# Fitting a minibinder to a Burkholderiaceae acyl carrier protein

The surface this binder covers is mostly helical, a patch of leucines, alanines and other nonpolar residues with serines and acidic side chains around its edges. It belongs to an acyl carrier protein from Burkholderiaceae, and the binder is an 85-residue helical miniprotein.

Target sequence: MEDHVNVFDALAGLIPQIAAIEIAEASLTRDTMLTGDLMLDSISLLSLMALTEERFGISFAEHTEEVADLATVGDAVDLVETLLAVKV

Starting binder: SSREEVREILAEFLEQALEAVRELLARGEEDPERRREELFRILLEIFERAMRRIAEIGPEERREAAERLVRLYRAFFGGFEERRQ

Co-folded model of the target and the binder:
Amino acid sequence: MEDHVNVFDALAGLIPQIAAIEIAEASLTRDTMLTGDLMLDSISLLSLMALTEERFGISFAEHTEEVADLATVGDAVDLVETLLAVKV
Amino acid sequence: SSREEVREILAEFLEQALEAVRELLARGEEDPERRREELFRILLEIFERAMRRIAEIGPEERREAAERLVRLYRAFFGGFEERRQ
């Protein structure tokens, strides 16, 4: 059994809350582009990150290279999973 | 060391950016365009402060640090905007 939180489902739930366009949670996949497909502007992207830090009790501050390279929902999921693994 | 200082500069930039957006969201600001303009102004100030700190580190680290900061800054302003450094 996996003992991690389902990060994809959590992020998929947060994205519709902060996006400027209507997004069906069920339409999201790991390949969905954060800026290209979801049209996240700077506030939306930073809002997603801030809500994610709060939701998971993590900090992106020590991972600025990974943050700079985020392109897809899957990239965000992978980064959060990495941060959760080191949080222990 | 200069590597540790670079990590601190970039970490503080990101933390300040996230705090700024938390504060804007908490205010319940009116127009989305005003929120965007305010965030942009704050991010520019934070970026300029970080660049000044980078200018004070050792020359061997300075270029790479500036490139990393620019990449991080662009992550928040990517998409349809045209940006130059």

Every complex here is a computer model, and every binding outcome is a prediction rather than a measurement.

At the start, the binder's first helix lies across the target's Leu46, Ala50, Ala61 and Thr64. Its second helix touches the target's Ile43 and Leu46, and its third runs from the target's Glu65 and Asp69 toward Ser42. Each design adds several binder changes to the running best, so no single change can be credited with an outcome.

## L25R + F76L + G79D

Following L25R + F76L + G79D, the complex is predicted to be more stable than the starting one. Binder Gly79 hardly reached the target, but Asp79, on the third helix, hydrogen-bonds to the side chain and backbone of target Ser42. That may outweigh its closeness to the target's like-charged Asp41.

Binder Leu76 keeps phenylalanine's contact with target Leu46, gives up Val67 and adds a backbone hydrogen bond to Ser42, which binder Phe80 now touches too. On the first helix, Arg25 rests on target Ser47 as leucine did. All three changes carry forward as the running best.

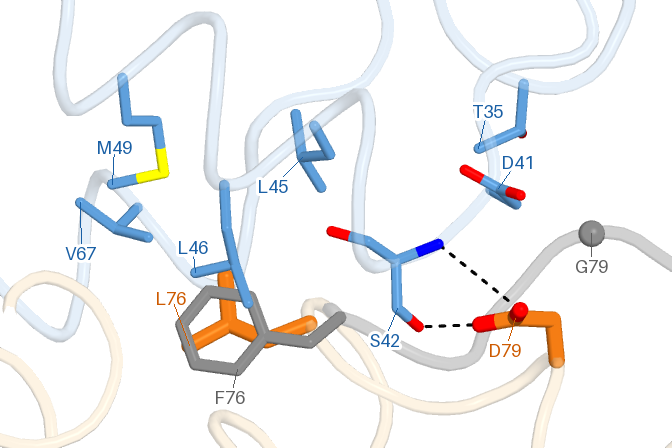
F76L and G79D near target Asp41, Ser42 and Leu46, with old side chains in gray, new ones in orange and target residues in blue. In every panel, a dashed line is a polar contact in that particular model; the text goes by what most predictions agree on, which may be fewer bonds.

## R35K + R68L + A75W

Under R35K + R68L + A75W, the modeled interface becomes much weaker. Binder Leu68 still touches target Glu65 but cannot form arginine's salt bridge. Trp75 spreads beyond alanine's contact with target Ala68 to Leu45, Met49, Val67 and Leu70, perhaps more bulk than fits comfortably. Lys35, on the second helix, only grazes target Ile43, as arginine did. The running best stays.

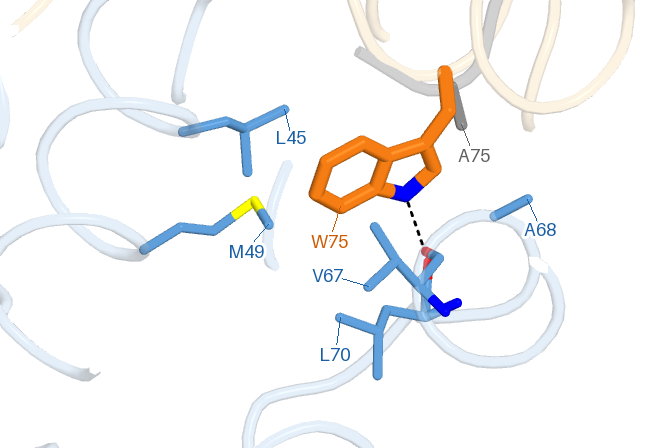
A75W beside target Leu45, Met49, Val67, Ala68 and Leu70.

## L14S + E15K + R71M

Flagging L14S + E15K + R71M: probably far looser than the running best, with no reliable pose to inspect. Binder Leu14 covered target Phe60 and Thr64, Glu15 lay against Ala61, and Arg71 paired with Asp69. Serine offers little nonpolar surface and methionine no charge, so either could matter, but the new contacts are unknown. The changes are dropped.

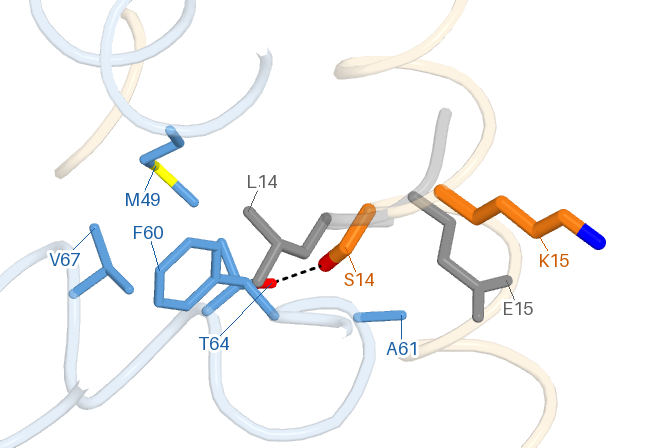
L14S and E15K near target Phe60, Ala61 and Thr64.

## L76I + F77Y + F80Y

Incorporating L76I + F77Y + F80Y is expected to reduce affinity. Binder Ile76 still meets target Leu46 but lacks the backbone bond to Ser42. Tyr77 leaves Leu46, which Phe77 touches in the running best, and Tyr80 shifts from Ser42 to Asp41. Binder Asp79 also loses its bonds to Ser42, suggesting that this end of the helix sits less well. None of this is kept.

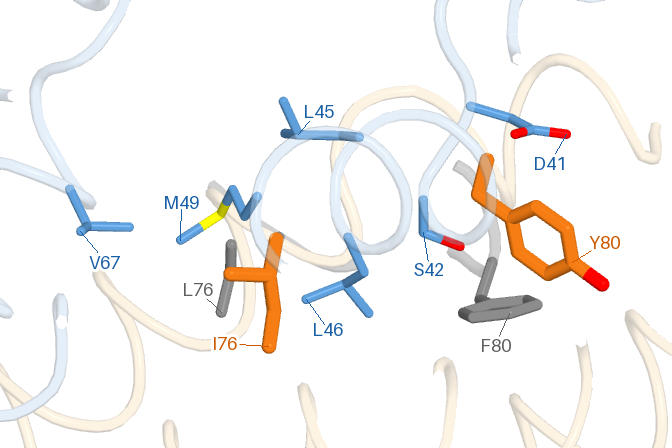
L76I and F80Y around target Asp41, Ser42 and Leu46.

## R71E + A75V + F77L

Following R71E + A75V + F77L, the computed complex is less stable. Binder Glu71 puts a negative charge where arginine paired with target Asp69, and the salt bridge disappears. Val75 reaches only target Ala68, as alanine did, while Leu77 loses Leu46. Binder Leu76 and Asp79 also lose some hydrogen bonding to target Ser42. The running best holds.

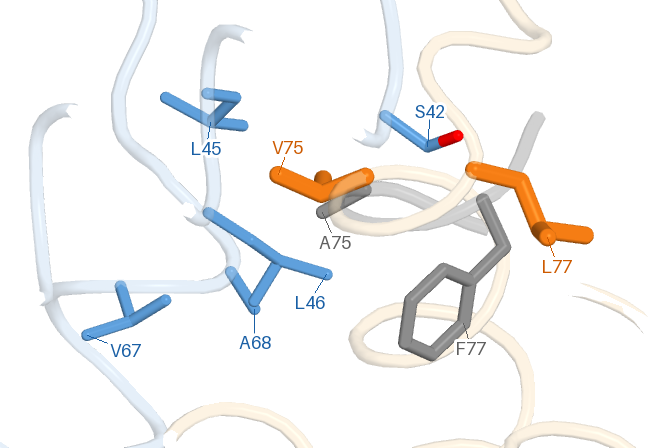
A75V and F77L with target Ser42, Leu46 and Ala68.

## A11Q + R68W + L72W

Under A11Q + R68W + L72W, the interface is predicted to become much weaker, and the model cannot place the binder with confidence. Binder Ala11 sat against target Ala61, Arg68 paired with Glu65, and Leu72 nestled among Thr64, Val67 and Ala68. Crowding and lost charge are plausible causes, though neither can be checked without a pose. The design is set aside.

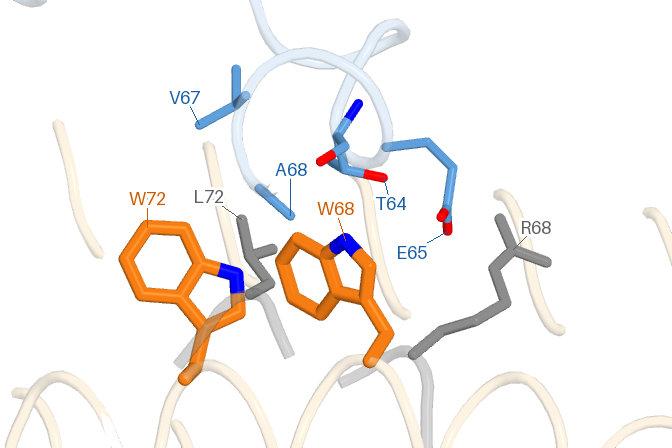
L72W and R68W laid onto the earlier design's pose, near target Thr64, Glu65, Val67 and Ala68.

## R25M + L72Y + D79N

Flagging R25M + L72Y + D79N: probably much looser than the running best. Binder Tyr72 keeps target Thr64 and Ala68 but misses Val67, hinting that a ring fits less well than leucine. Asn79 trades aspartate's bonds to target Ser42 for the backbone of Leu40, and binder Leu76 slips off target Leu46. Met25 still rests on target Ser47. Nothing carries forward.

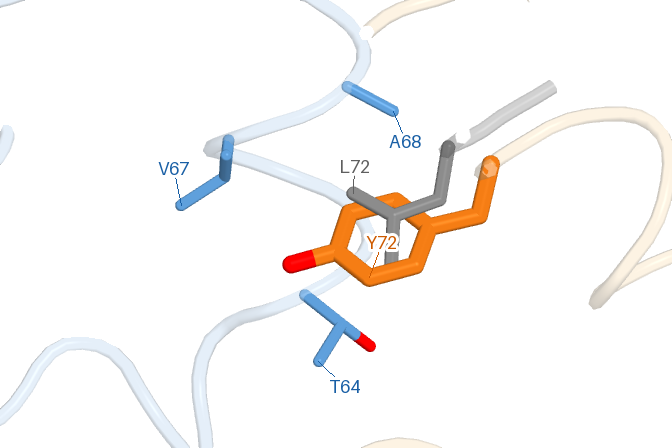
L72Y against target Thr64, Val67 and Ala68.

## L10T + R68N + L76M

Incorporating L10T + R68N + L76M is predicted to lower affinity. On the first helix, Thr10 adds a hydrogen bond to target Thr64, which leucine only leaned on. Binder Met76 extends beyond target Leu46 to Leu45 and Met49. Asn68, however, is short and neutral and scarcely reaches target Glu65, so the missing salt bridge may outweigh those gains. The running best remains.

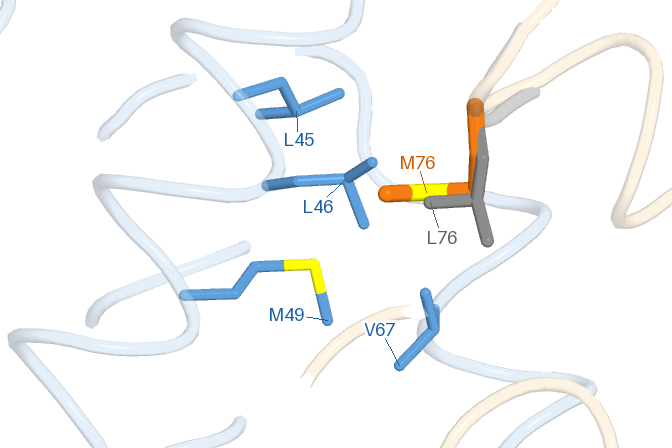
L76M among target Leu45, Leu46, Met49 and Val67.

## V21F + R22M + A75Y

Following V21F + R22M + A75Y, the modeled complex is far less stable. On the first helix, Phe21 adds target Ile43 and Ala50 to valine's Leu46 and Ser47, while Met22 forfeits arginine's salt bridge to Glu53. Binder Tyr75 reaches past target Ala68 to Leu45, Val67 and Leu70. Binder Arg25 and Leu39 lose their contacts, as though the rings were propping the proteins apart. The changes are discarded.

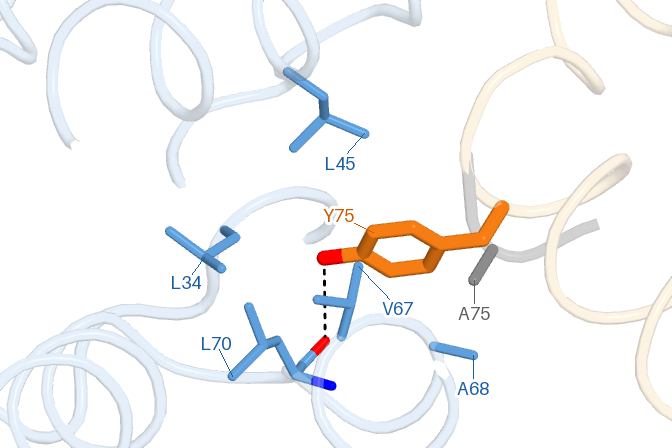
A75Y near target Leu45, Val67, Ala68 and Leu70.

## R68Q + A75L + F80Y

Under R68Q + A75L + F80Y, the computed interface becomes weaker. Binder Gln68 loses the salt bridge to target Glu65, and Tyr80 leaves Ser42 without finding another steady partner. Leu75 adds contacts with target Leu45 and Val67, but again a design with more bulk here fares worse. The running best is unchanged.

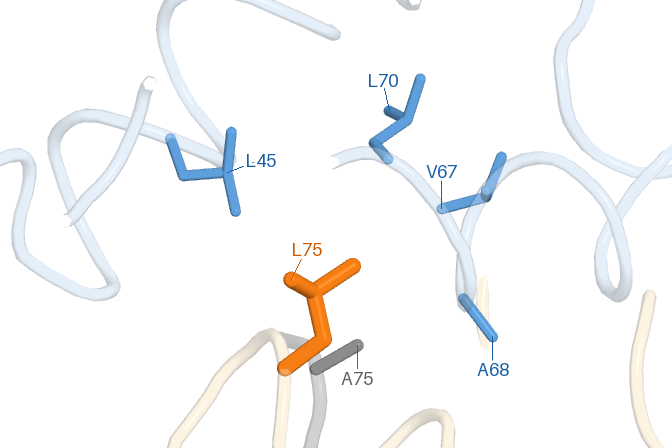
A75L beside target Leu45, Val67 and Ala68.

## R35W + A75Q + L76T

Flagging R35W + A75Q + L76T: probably far looser than the running best. Binder Gln75 hydrogen-bonds to the target backbone at Val67 and Leu70, but Thr76 loses leucine's backbone bond to Ser42, and Asp79 and Phe80 loosen their hold on that serine too. Trp35 makes no lasting contact. The losses around target Ser42 may matter more than the new bonds. The design is dropped.

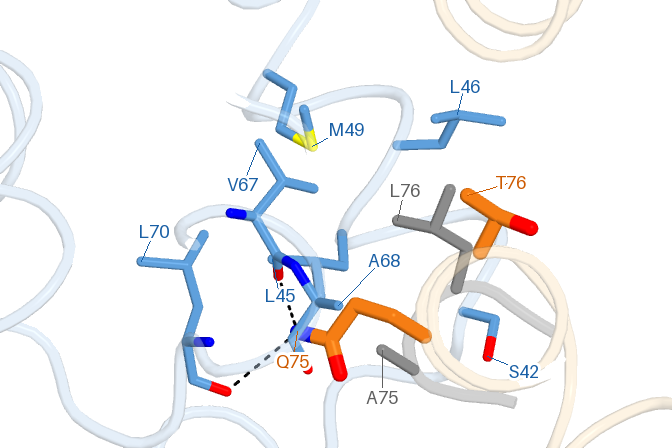
A75Q and L76T with target Ser42, Leu46, Val67 and Leu70.

## R22F + R35Q + F77K

Incorporating R22F + R35Q + F77K is expected to weaken binding. Binder Phe22 keeps neither arginine's contact with target Ala50 nor its salt bridge to Glu53. Lys77 swaps target Leu46 for a backbone bond to Ser42, while binder Asp79 loses its own bonds there. Gln35 settles against target Ile43, apparently too little to compensate. The running best stands.

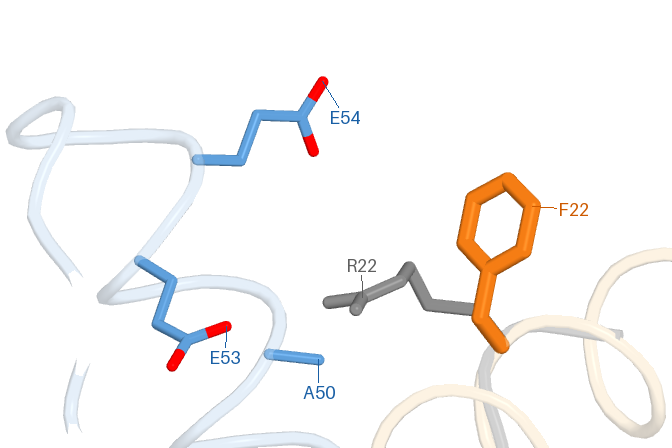
R22F near target Ala50, Glu53 and Glu54.

## L18V + R35W + R71Y

Following L18V + R35W + R71Y, the complex is predicted to be less stable. On the first helix, the shorter Val18 keeps target Met49 and Ala50 but no longer reaches Leu46. Binder Tyr71 replaces the salt bridge to target Asp69 with a hydrogen bond. Both could cost more than Trp35 gains by touching target Ile43. These changes are not kept.

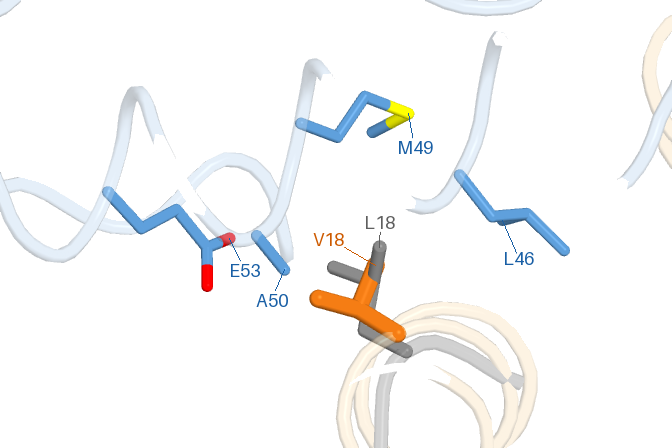
L18V facing target Leu46, Met49 and Ala50.

## A11Y + L76H + D79Q

Under A11Y + L76H + D79Q, the modeled interface becomes much weaker. Binder Gln79 touches target Asp41 but lacks aspartate's bonds to Ser42, and His76 brings a polar ring against the nonpolar Leu46 and Met49. Tyr11 extends from target Ala61 to Glu62, while binder Glu15, Arg22 and Arg25 lose contacts, suggesting a shifted first helix. The running best stays.

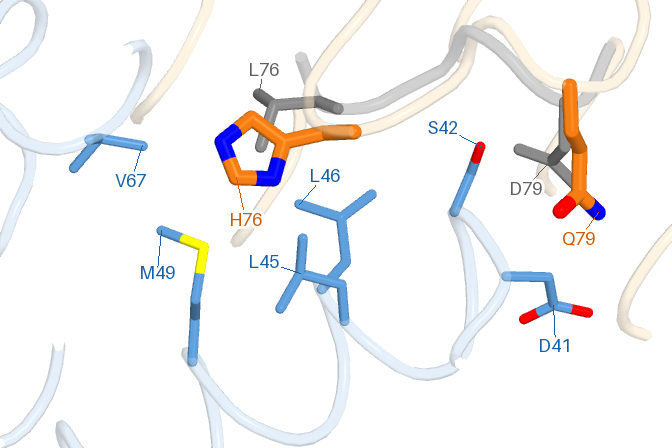
L76H and D79Q near target Asp41, Ser42, Leu46 and Met49.

## A17V + L39Y + F80H

Flagging A17V + L39Y + F80H: probably indistinguishable from the running best. Binder Val17 meets target Leu46, which alanine only brushed, and Tyr39, on the second helix, rests on Ile43 as leucine did. His80 leaves target Ser42, and Leu76 loses its backbone bond there. Gains and losses may cancel, and the running best is retained.

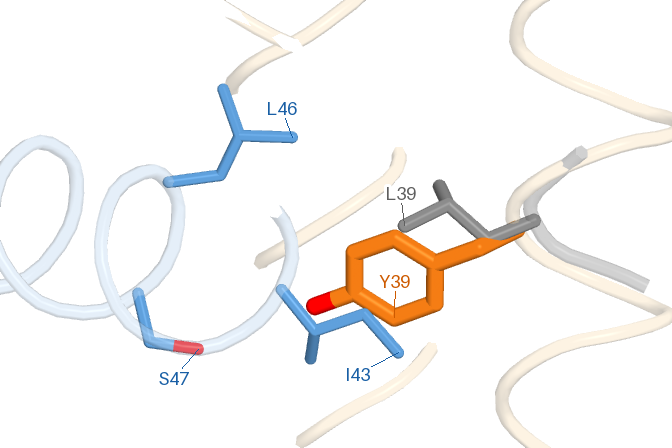
L39Y beside target Ile43, Leu46 and Ser47.

## L10F + A11E + A75V

Incorporating L10F + A11E + A75V is predicted to reduce affinity sharply. Binder Glu11 still touches target Ala61 but brings its negative charge close to Glu62, where repulsion is likely. Phe10 and Val75 add bulk while meeting the same target residues as before, Thr64 and Ala68. The design is set aside.

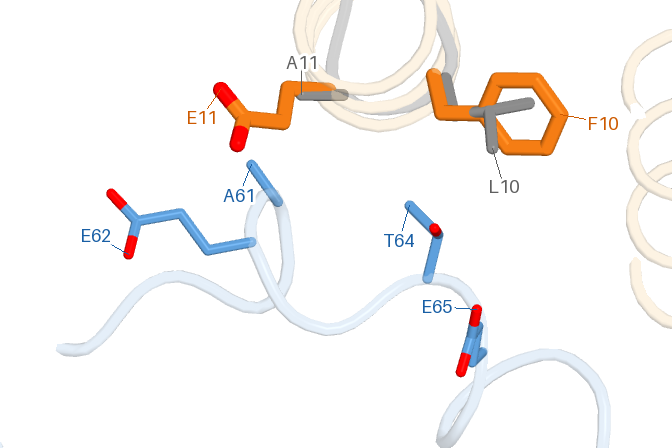
A11E and L10F near target Ala61, Glu62 and Thr64.

## E23R + L43Q + R71K

Following E23R + L43Q + R71K, the computed complex is more stable. Binder Lys71 preserves the salt bridge to target Asp69 and also lies against Ala68. Binder positions 23 and 43, on the first and second helices, have no steady target contact before or after. E23R does make the binder more positive, which could suit an acidic target, but the contacts explain the gain only in part. This design becomes the running best.

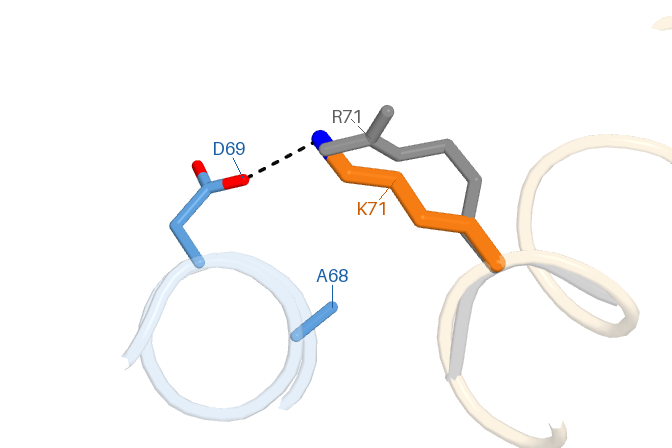
R71K with target Ala68 and Asp69.

## E12D + L39T + A50S

Under E12D + L39T + A50S, the interface is expected to become weaker. Binder Thr39 touches target Ile43 as leucine did, and binder positions 12 and 50 stay clear of the target. The contacts do not explain the result, although all three new residues are generally poorer helix formers. The running best holds.

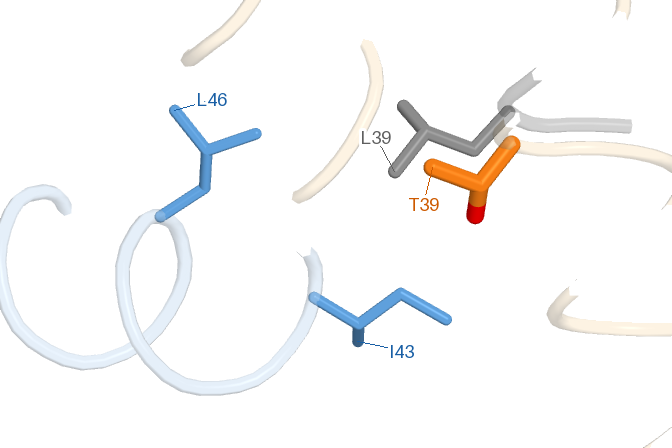
L39T near target Ile43 and Leu46.

## R22K + R68Y + L76W

Flagging R22K + R68Y + L76W: probably much looser than the running best. Binder Lys22 keeps the salt bridge to target Glu53, but Tyr68 loses the one to Glu65. Trp76 spreads from target Leu46 onto Leu45, Met49 and Val67, possibly crowding a site that suits leucine. The changes are dropped.

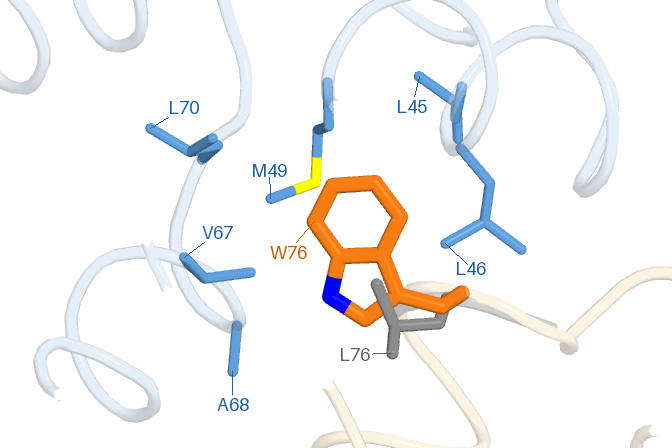
L76W among target Leu45, Leu46, Met49 and Val67.

## The overall best design

The best design combines L25R + F76L + G79D with E23R + L43Q + R71K. It is predicted to bind far better than the starting binder, and its interface is modeled with confidence.

Final binder: SSREEVREILAEFLEQALEAVRRLRARGEEDPERRREELFRIQLEIFERAMRRIAEIGPEERREAAERLVKLYRALFGDFEERRQ

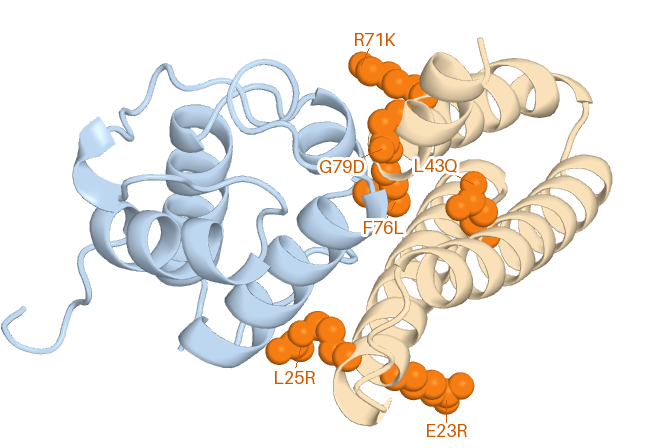
The whole final complex, with the target in pale blue, the binder in pale orange and side chains that differ from the start as orange spheres.

## What this target wants

The predictions favor a nonpolar center of moderate size: binder Leu14 on target Phe60 and Thr64, Leu72 among Thr64, Val67 and Ala68, and Leu18, Val21, Leu76 and Phe77 around Leu46. They also favor alanine at binder positions 11 and 75, since every design that enlarges either fares worse, even when it gains contacts.

At the edges, the models prefer positive charges facing the target's acids: binder Arg22 with Glu53, Arg68 with Glu65, and Lys71 or Arg71 with Asp69. Near target Ser42, they favor a hydrogen-bonding aspartate at binder position 79 over asparagine or glutamine.

Because the changes come in groups, these preferences remain inferences. They point away from large rings at binder positions 72 and 75, replacements for Leu76, neutral residues in place of the salt bridges, and acidic side chains at 11 or 71.